Student: The target is a methylated-DNA--[protein]-cysteine S-methyltransferase from unclassified Candidatus Omnitrophota, possibly one domain of it.
Target sequence: MTEFEKKVLREVIKIPLGQTRTYKEIAQGIGKPSSFRAVAKVLKNNPYPFFIPCHRVIYSHEKGLGGYSLGRDLKKKLLDLEKKIREELEK
Starting binder, a 90-residue minibinder: NDEEEDIELDDDERKFFEEYMKANAKTIRELKRKRAKKGKSKKERKKRKKKVKKLMKQLQKLMIKPLRKRGNKILKQPKQFHFSSIKKLL

Folding the sequences together gives this model.
């Protein structure tokens, strides 16, 4: 695993339950703001789904959720449910 | 309640969910700490705790189905699911 790939996964693991980040934000967080396509490639090949929460990384604005190694439908359901859990914890 | 059915997990599946909970434990603890400061009644806190537990069970069901469809390849490699092993990769 390259140092770039490790930096990407380390940024993604920081995303708290019930929150999301964009691919651009991940790229910015590792100091390589123009590398968001490379970030997407790293997350497409994530060997540890759920533990490294790549389902929490989405596109900016109205471009949608993006892909997910276990399917886009699951990604949406995971995000919706994690958000509900966070909201209940914040009440 | 009666509509909600607990799924039967084998040891590998149980370990998988435990690792997920460990990965999110800091966030959960921080949010619970902030909620306790809001001065909610004991009845209200119990209601919220029960609802969170119910939602966590729904999350568990959601995660296990795809893993079973993939022939448990991820679950049958316990070293890869160990939280400390994931940290060593990062």
């Amino acid at each position: 695993m390259t140092e770039f790939e490790k930096k990407v996964l380390r940024e993604v693991i920081k995303i708290p339950l019930g929150q999301t980040r964009t691919y651009k934000e991940i790229a910015q967080g590792i100091g390589k703001p123009s590398s968001f396509r490379a970030v997407a490639k790293v997350l497409k090949n994530n060997p540890y789904p759920f533990f490294i929460p790549c389902h929490r990384v989405i596109y900016s604005h109205e471009k949608g959720l993006g892909g997910y190694s276990l399917g886009r439908d699951l990604k949406k359901k995971l995000l919706d449910l994690e958000k509900k859990i966070r909201e209940e914890l914040e009440k | 309640n009666d509509e909600e059915e607990d799924i039967e997990l084998d040891d590998d599946e149980r370990k998988f969910f435990e690792e997920y909970m460990k990965a999110n434990a800091k966030t959960i603890r921080e949010l619970k700490r902030k909620r306790a400061k809001k001065g909610k009644s004991k009845k209200e806190r119990k209601k919220r705790k029960k609802k969170v537990k119910k939602l966590m069970k729904q999350l568990q069901k959601l995660m296990i189905k795809p893993l079973r469809k993939r022939g448990n390849k991820i679950l049958k490699q316990p070293k890869q699911f160990h939280f400390s092993s994931i940290k060593k990769l990062l």
The complexes here are modelled and the verdicts on binding are computed from those models; nothing is measured.

The first mutant carries K32H and M63I. On the binder's first helix, Lys32 packs on the target's Leu89; on its second, Met63 packs on the target's Phe50. Could this pair weaken the interaction with the target?

Tutor: Yes, it likely weakens it, so the starting design remains the incumbent. His32 still packs on Leu89, and Ile63 keeps Phe50 and adds the target's Leu78. The losses are at neighbours: the binder's Lys51 gives up its salt bridge with Glu88, Val52 its packing on Glu88, and Leu67 its packing on Phe50. The contacts at the swapped positions don't explain the drop, and neither swap can be blamed alone.

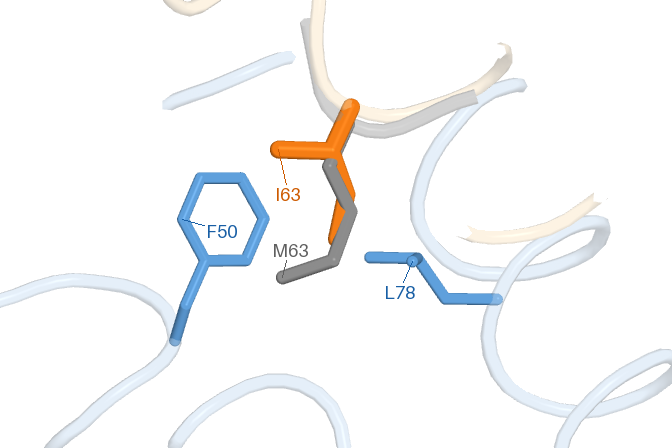
Close-up of M63I, with the old side chain gray, the new one orange and the target's Phe50 and Leu78 blue. Dashes in these pictures mark polar contacts in a single prediction; the text follows the consensus of the predictions, so the two can differ.

Student: Next come F16Y, A23L, L55I and L89I. Phe16 packs on the target's Phe50 and Phe51, Ala23 only comes near Phe51, Leu55 packs on Lys84 and Ile85, and Leu89, on the third helix, packs on Tyr48. Would this mutant bind less well than the incumbent?

Tutor: No, about as well, by prediction; the incumbent stays. Tyr16 keeps both phenylalanines and adds Pro49, with a side-chain hydrogen bond to that residue's backbone. Leu23 reaches Ile13 and Phe51, and Ile55 adds Leu81. Ile89 leaves Tyr48 for Met1 and Lys6, and its backbone hydrogen-bonds to Arg10. Elsewhere, the binder's Thr27 loses Pro16 and Leu90 loses Ile52. Gains and losses probably offset each other.

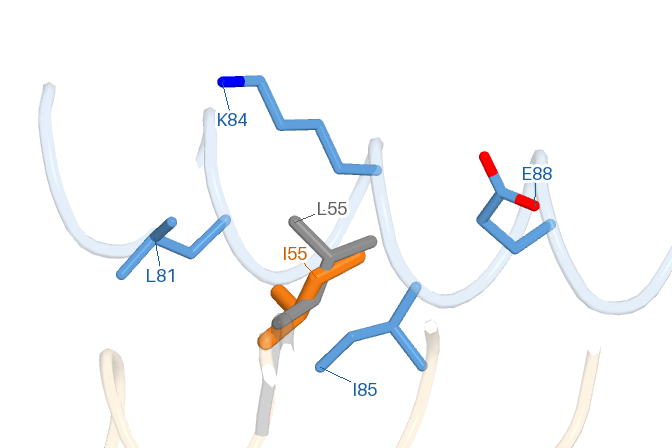
Close-up of L55I with the target's Leu81, Lys84, Ile85 and Glu88.

Student: Now four swaps on the first helix: Y20F, N24D, I28L and L31W. Tyr20 packs on the target's Phe50 and hydrogen-bonds to Glu82. Asn24 packs on Leu17 and hydrogen-bonds to Arg56. Ile28 packs on Leu89, and Leu31 on Arg86, Leu89 and Glu90. True or false: compared with the incumbent, binding changes very little?

Tutor: False; predicted binding deteriorates, and the incumbent holds. Asp24 does gain a salt bridge with Arg56 and keeps Leu17. But Phe20 only grazes Phe50 and loses the link to Glu82, Leu28 has no lasting contact, and Trp31 keeps only Leu89. My inference is that lost packing outweighs the new charge pair, though the four swaps can't be separated.

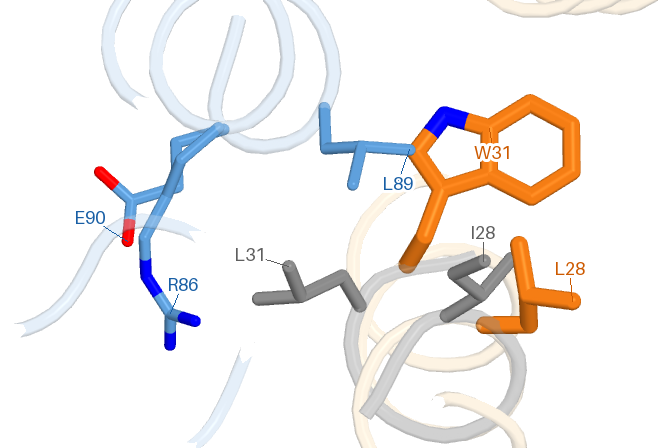
Close-up of L31W and I28L with the target's Arg86, Leu89 and Glu90.

Student: Then K32G with L90V. Lys32 packs on the target's Leu89. Leu90, at the binder's C-terminal end, packs on Leu9, Arg10 and Ile52, and its backbone hydrogen-bonds to Arg10. Could this mutant bind more weakly?

Tutor: Yes, weaker binding is predicted, and the incumbent is unchanged. Gly32, with no side chain, loses Leu89. Val90 keeps Leu9, Arg10 and the backbone hydrogen bond, but not Ile52. Both new residues are smaller, so less buried surface is a likely reason.

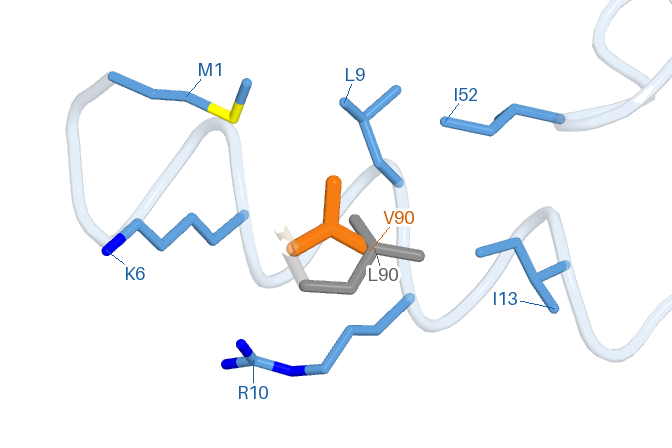
Close-up of L90V with the target's Met1, Lys6, Leu9, Arg10, Ile13 and Ile52.

Student: What about N24M, R35F, K51Y and Q58I? Asn24 packs on the target's Leu17 and hydrogen-bonds to Arg56; Arg35 packs on Leu89 and Lys91; Lys51 packs on Glu88 and forms a salt bridge with it; Gln58 packs on Leu81. Would this mutant bind less well than the incumbent?

Tutor: Yes, far less well, according to the prediction, and the incumbent stands. The model no longer places the binder reliably on the target, so there are no new contacts worth reading. That leaves the cause open among all four swaps.

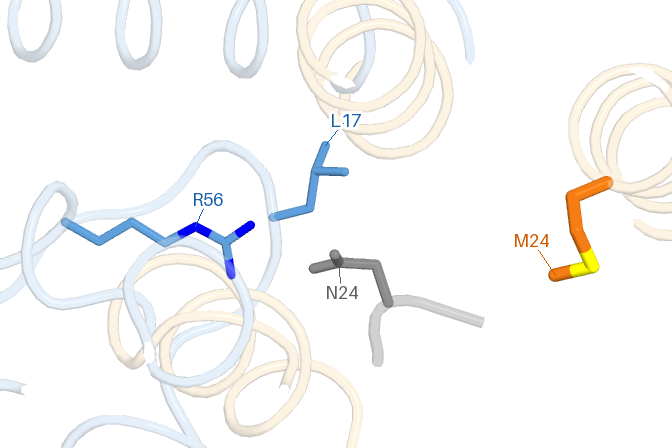
Close-up of N24M, the variant laid onto the earlier design's pose, with the target's Leu17 and Arg56.

Student: Another four: K32M, R35E, M63N and I86F. Lys32 packs on the target's Leu89, Arg35 on Leu89 and Lys91, Met63 on Phe50, and Ile86, on the third helix, on Tyr48, Phe51 and Ile52. True or false: binding hardly changes?

Tutor: False; it is predicted to deteriorate sharply, and the incumbent remains. Again the model finds no dependable placement, so new contacts can't be described. One plausible contributor is Asn63, which offers a polar group where Met63 met an aromatic ring, but nothing isolates it.

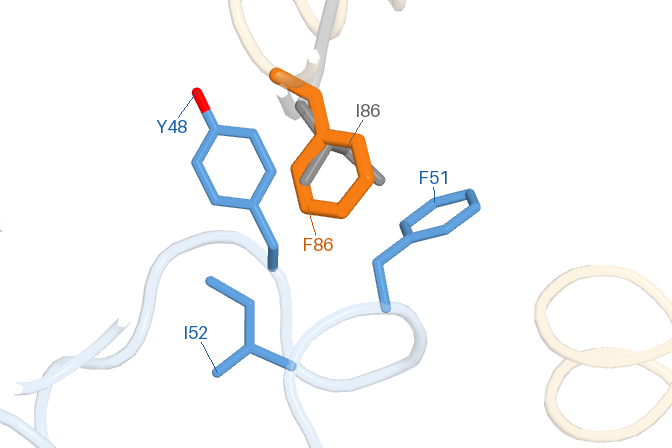
Close-up of I86F with the target's Tyr48, Phe51 and Ile52.

Student: Next, E19V, N24Y, Q58W and L90M. Glu19 packs on the target's Phe51, Asn24 on Leu17 with a hydrogen bond to Arg56, and Gln58 on Leu81. Leu90 packs on Leu9, Arg10 and Ile52, with its backbone hydrogen bond to Arg10. Could these weaken the interaction?

Tutor: Yes, they likely do; the incumbent keeps its place. Val19 still meets Phe51 and Trp58 still meets Leu81. Tyr24, however, is barely in reach of Leu17 and loses Arg56, while Met90 shifts to Ile13 and gives up all its earlier contacts. The binder's Tyr20 gains Phe51 but loses its hydrogen bond to Glu82, Leu89 gains Leu9, and Thr27 loses Pro16. The lost hydrogen bonds may be what costs most.

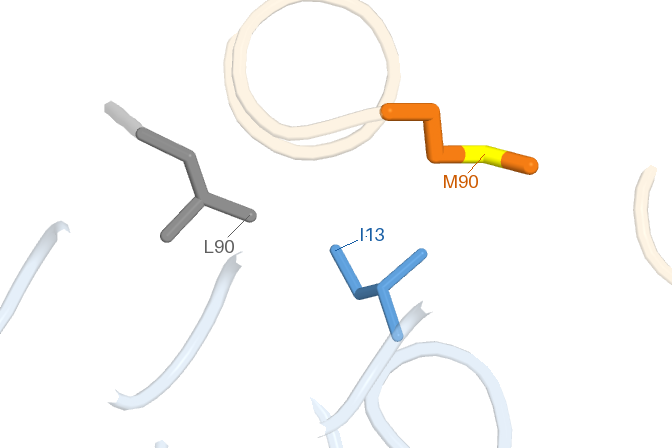
Close-up of L90M, the old binder laid onto the new pose, with the target's Ile13.

Student: Now Y20I, T27R, L55W and L62Y. Tyr20 packs on the target's Phe50 and hydrogen-bonds to Glu82, Thr27 packs on Pro16, Leu55 on Lys84 and Ile85, and Leu62 on Leu74, Lys77, Leu78 and Leu81. Would this mutant bind less well?

Tutor: Yes, far less well, by prediction, so the incumbent stays. The whole binder shifts. Tyr62 keeps its four partners and Trp55 adds Leu81 and Glu88, yet Ile20 swaps its old contacts for Ile13, and Arg27 sits near the target's Arg56. Phe16 trades Phe50 for Met1 and Lys6, Asp12 pairs with Lys6, Glu19 loses Phe51, and Asn24 loses Leu17. Repulsion between the two arginines may contribute.

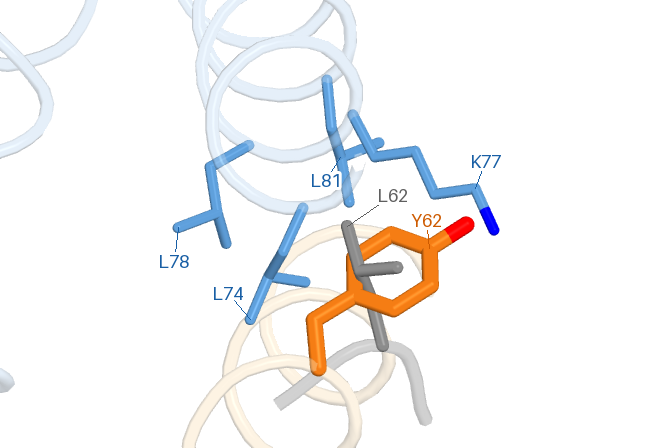
Close-up of L62Y with the target's Leu74, Lys77, Leu78 and Leu81.

Student: A smaller change: R70L and Q80L. The binder's Arg70, late in the second helix, packs on the target's Leu70, and Gln80, in a loop, only comes near Tyr48. True or false: binding changes very little?

Tutor: True, as far as the prediction goes, and the incumbent is kept. The binder's Leu70 still packs on the target's Leu70, and Leu80 is no closer to Tyr48 than Gln80 was. With the contacts preserved, a similar result makes sense.

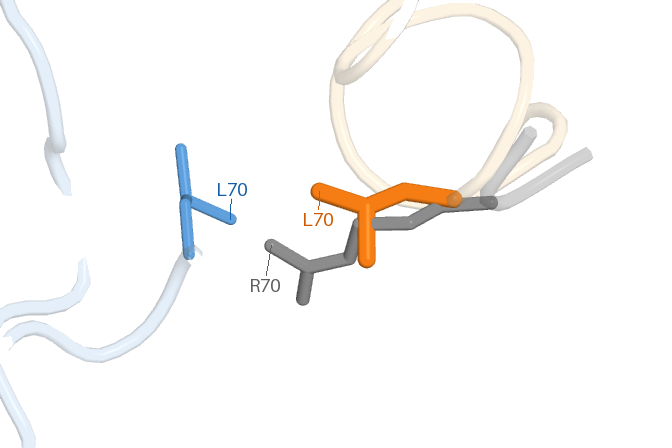
Close-up of R70L with the target's Leu70.

Student: Then E19N, R35K, R48K and I86V. Glu19 packs on the target's Phe51 and Arg35 on Leu89 and Lys91. Arg48 pairs with Glu88 and packs on Lys91, despite the like charge. Ile86 packs on Tyr48, Phe51 and Ile52. Could this mutant be weaker?

Tutor: Unlikely; it should stay similar, leaving the incumbent in place. Asn19 and Val86 keep their partners. Lys35 hydrogen-bonds to the backbone of Glu90 and packs on Glu90 and Lys91; Lys48 packs on Glu88 and Leu89 and hydrogen-bonds to Leu89's backbone. The binder's Lys40 gains a hydrogen bond to Lys91's backbone as Lys38 loses one to Glu90's. Positive charge survives at 35 and 48, which probably helps.

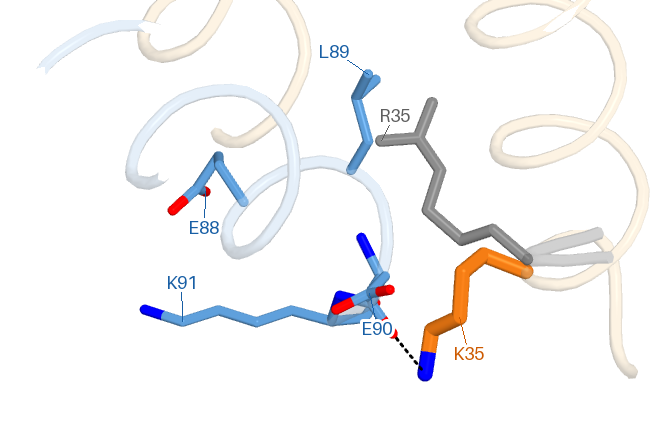
Close-up of R35K with the target's Glu88, Leu89, Glu90 and Lys91.

Student: K51Y returns, now with M56V. Lys51 packs on the target's Glu88 and forms a salt bridge with it; Met56 packs on Ile85. Would this mutant bind less well than the incumbent?

Tutor: No, about as well, the prediction says; the incumbent is retained. Tyr51 still packs on Glu88 without the salt bridge, and Val56 only skims Ile85. These two contacts seem to contribute little. K51Y therefore looks tolerable, and is a weaker suspect for the earlier collapse.

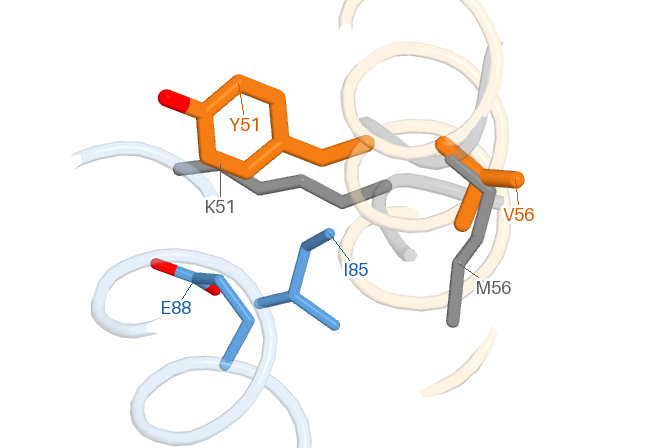
Close-up of K51Y and M56V with the target's Ile85 and Glu88.

Student: R48H, K51A, L55F and L89I come together. Arg48 pairs with the target's Glu88 and packs on Lys91, Lys51 packs on and pairs with Glu88, Leu55 packs on Lys84 and Ile85, and Leu89 on Tyr48. True or false: very little changes?

Tutor: True, on prediction, and the incumbent carries on. His48 hydrogen-bonds to Glu88 and packs on Lys91, and Ala51 still packs on Glu88. Phe55 adds Leu81 and Glu88, while Ile89 moves to Met1. Elsewhere, Lys40 hydrogen-bonds to Lys91's backbone and Thr27 loses Pro16. The larger Phe55 may make up for the lost salt bridges.

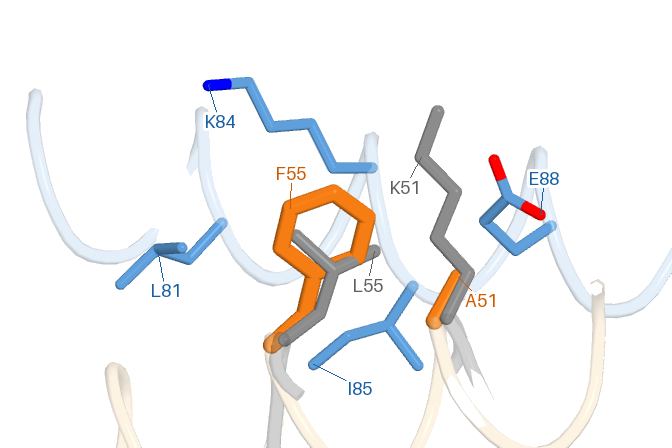
Close-up of L55F and K51A with the target's Leu81, Lys84, Ile85 and Glu88.

Student: Next, K40Y, M63I, F81V and F83W. Lys40, in a loop, hardly meets the target's Lys91. Met63 packs on Phe50. Phe81, also in a loop, is only near Phe51, and Phe83, on the third helix, has no steady partner. Could this set weaken binding?

Tutor: Unlikely; it should strengthen it. This mutant becomes the incumbent, and all four swaps carry forward. Tyr40 packs on Lys91 and hydrogen-bonds to its backbone, Val81 packs on Phe51, Trp83 packs on Ile13 and Phe51, and Ile63 keeps Phe50. The binder's Lys38 also gains packing on Lys91. Three positions that did little now make contact, a likely reason, though the credit is shared.

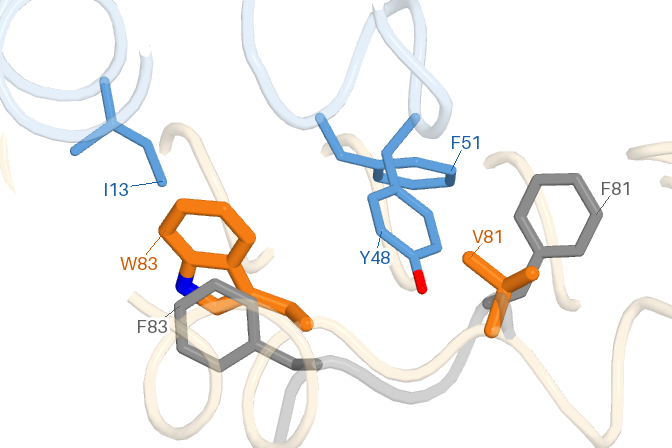
Close-up of F81V and F83W with the target's Ile13, Tyr48 and Phe51.

Student: On that new incumbent, try Y20F and R48I. Tyr20 packs on the target's Phe50 and hydrogen-bonds to Glu82, while Arg48 now only hovers near Glu88 and Lys91. Would this mutant bind less well?

Tutor: No, about as well, by prediction, so the incumbent doesn't change. Phe20 keeps Phe50 but loses Glu82, and Ile48 packs on Glu88. The binder's Arg35 exchanges packing on Leu89 for a hydrogen bond to its backbone. Those small gains may cover the loss at Glu82.

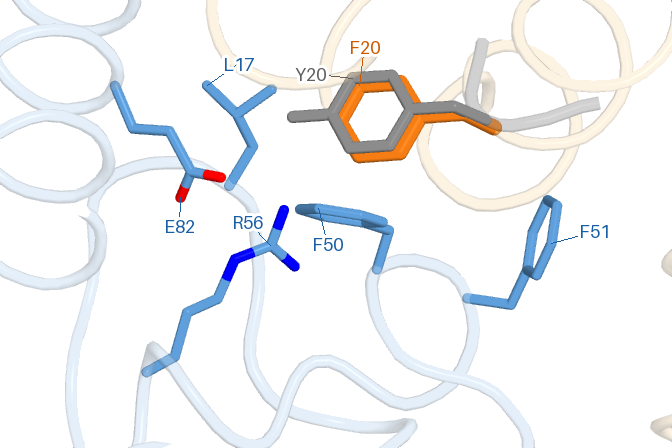
Close-up of Y20F with the target's Leu17, Phe50, Phe51, Arg56 and Glu82.

Student: Now L62N with I74L. Leu62 packs on the target's Leu74, Lys77 and Leu78; the binder's Ile74, in a loop, packs on Pro49. True or false: binding stays much the same?

Tutor: False; predicted binding improves. This is the new incumbent, with both swaps carried forward. Asn62 hardly meets the target's Leu74, and the binder's Leu74 packs on Tyr48 instead of Pro49. Nearby, Ile63 gains Lys77 and Leu81, and Ile64 gains Phe50, while Leu31 loses Glu90 and both Leu55 and Leu59 lose Leu81. Perhaps Ile63 takes over much of Leu62's greasy contact; the pair can't be split.

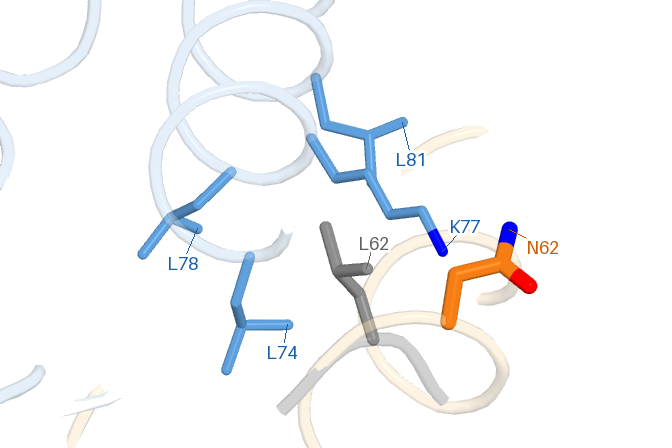
Close-up of L62N with the target's Leu74, Lys77, Leu78 and Leu81.

Student: From there, R48I again, with P66T. Arg48 lies near the target's Glu88 and Lys91 without firm contact, and Pro66, on the second helix, has no steady partner. Could this weaken binding?

Tutor: Yes, it likely does, and the incumbent stays. Ile48 is as loosely placed as Arg48 was, and Thr66 packs on the target's Leu74. Lys51 regains its salt bridge with Glu88, and Leu59 gains Leu78 and Leu81. Against that, Arg35 loses Leu89, Val52 loses Glu88, and Ile63 loses Lys77. The contacts don't clearly explain the drop. R48I was harmless in its earlier pairing, so P66T is the likelier suspect, but that isn't proven.

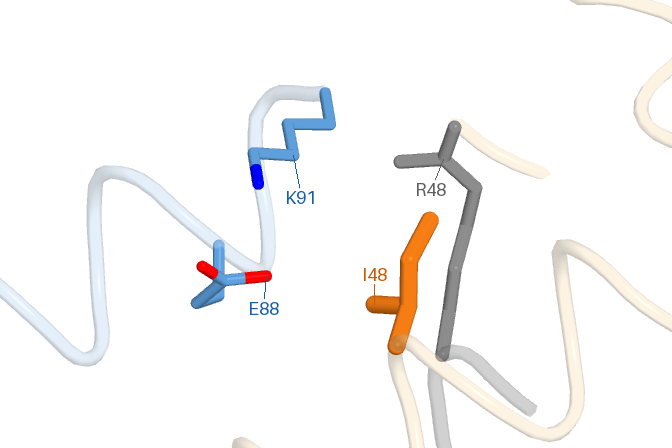
Close-up of R48I with the target's Glu88 and Lys91.

Student: Y20F also returns, with I64L. Tyr20 now packs on the target's Leu17 and Phe50 and hydrogen-bonds to Glu82; Ile64 packs on Phe50. Would this mutant bind less well than the incumbent?

Tutor: Yes, less well, according to the prediction; the incumbent holds. Phe20 keeps only Phe50, and Leu64 has no settled contact. Leu59 gains Leu78, Leu81 and Glu82, but Ile63 loses Lys77 and Leu81, and the binder's Leu67 loses the target's Leu70. Weaker contact around Phe50 and Leu17 may be the reason, with the two swaps' shares unknown.

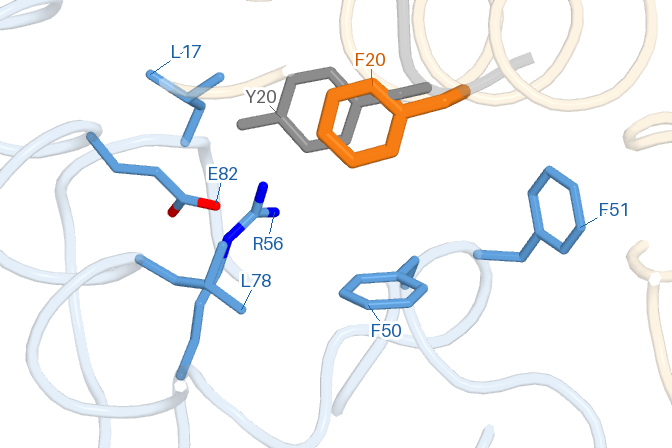
Close-up of Y20F with the target's Leu17, Phe50, Phe51, Arg56, Leu78 and Glu82.

Student: L55I comes back too, with L74R. Leu55 packs on the target's Lys84 and Ile85, and the binder's Leu74 on Tyr48. True or false: binding changes very little?

Tutor: True, by prediction, and the incumbent is kept. Ile55 holds its partners and adds Glu88. Arg74 leaves Tyr48, packs on Ser69 and hydrogen-bonds to the backbones of Lys44 and Asn46. Those polar contacts probably compensate for the lost packing.

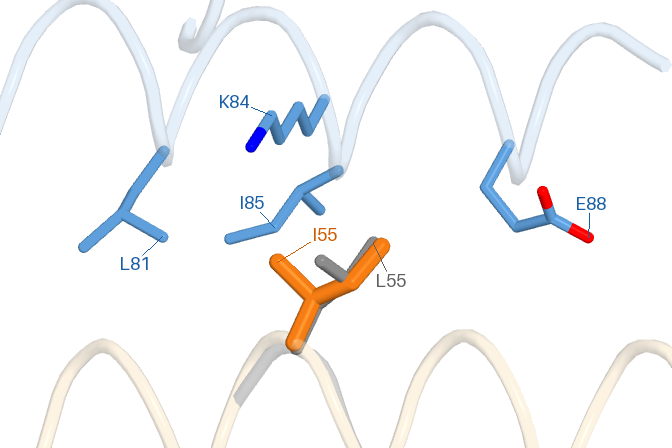
Close-up of L55I with the target's Leu81, Lys84, Ile85 and Glu88.

Student: And Y40K, S41K, Q58E and R70M? Tyr40 packs on the target's Lys91 and hydrogen-bonds to its backbone, Ser41 touches nothing steadily, Gln58 packs on Leu81, and Arg70 now forms a salt bridge with Asp73. Could these weaken the interaction?

Tutor: Yes, weaker binding is predicted, and the incumbent survives. Lys40 barely meets Lys91, Lys41 gains nothing, Glu58 keeps Leu81, and Met70 only brushes the target's Leu70 and Leu74. Lys38 also loses its packing on Lys91. Losing the charge pair with Asp73 and Tyr40's hold on Lys91 is a reasonable explanation, but not an isolated one.

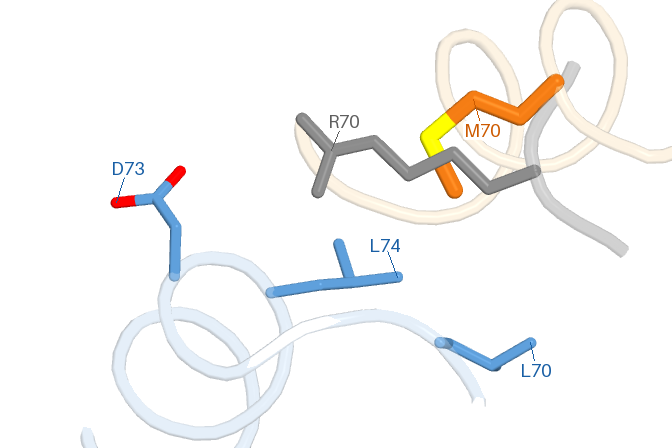
Close-up of R70M with the target's Leu70, Asp73 and Leu74.

Student: So which design finishes on top?

Tutor: The incumbent that gained L62N and I74L on top of K40Y, M63I, F81V and F83W. It is predicted to bind far better than the starting design.
Final design: NDEEEDIELDDDERKFFEEYMKANAKTIRELKRKRAKKGYSKKERKKRKKKVKKLMKQLQKNIIKPLRKRGNKLLKQPKQVHWSSIKKLL

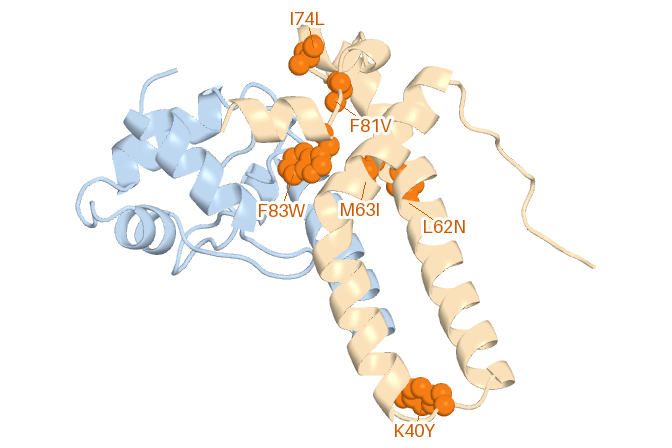
The whole final complex, target pale blue and binder pale orange, with the side chains that differ from the start shown as orange spheres.

Student: What, then, does this target want from a binder?

Tutor: The predictions favor a greasy second helix against the target's Phe50 and the stretch from Leu74 to Ile85. Position 63 suits Ile, while Asn appears only in a collapsed mutant. Position 55 accepts Leu, Ile or Phe. Position 62 can be polar when Ile63 covers that patch.

On the first helix, keep Tyr20 for Phe50 and Glu82; Phe there gives mixed results. Keep Asn24 for Leu17 and Arg56, since Asp, Met and Tyr all appear in weaker mutants. Lys32 is also worth keeping, as His, Gly and Met all came with losses. Position 35 seems to want a positive charge: Lys is tolerated, while Phe and Glu occur only in collapsed mutants.

Around Ile13, Tyr48 and Phe51, favor Trp83, Val81 and Ile or Val at 86. Leu90 suits the pocket by Leu9 and Arg10 better than Val or Met appears to. Tyr40 is a good partner for Lys91.

Positions 48, 51, 56 and 89 look forgiving, so spend less effort there. Avoid Arg at 27, near the target's Arg56, and be wary of replacing Gln58 or Pro66. Keep Arg70 where it can pair with Asp73, though Leu was harmless there before that pairing formed. Most of these swaps were tried in company, so treat each lesson as a lean, not a rule.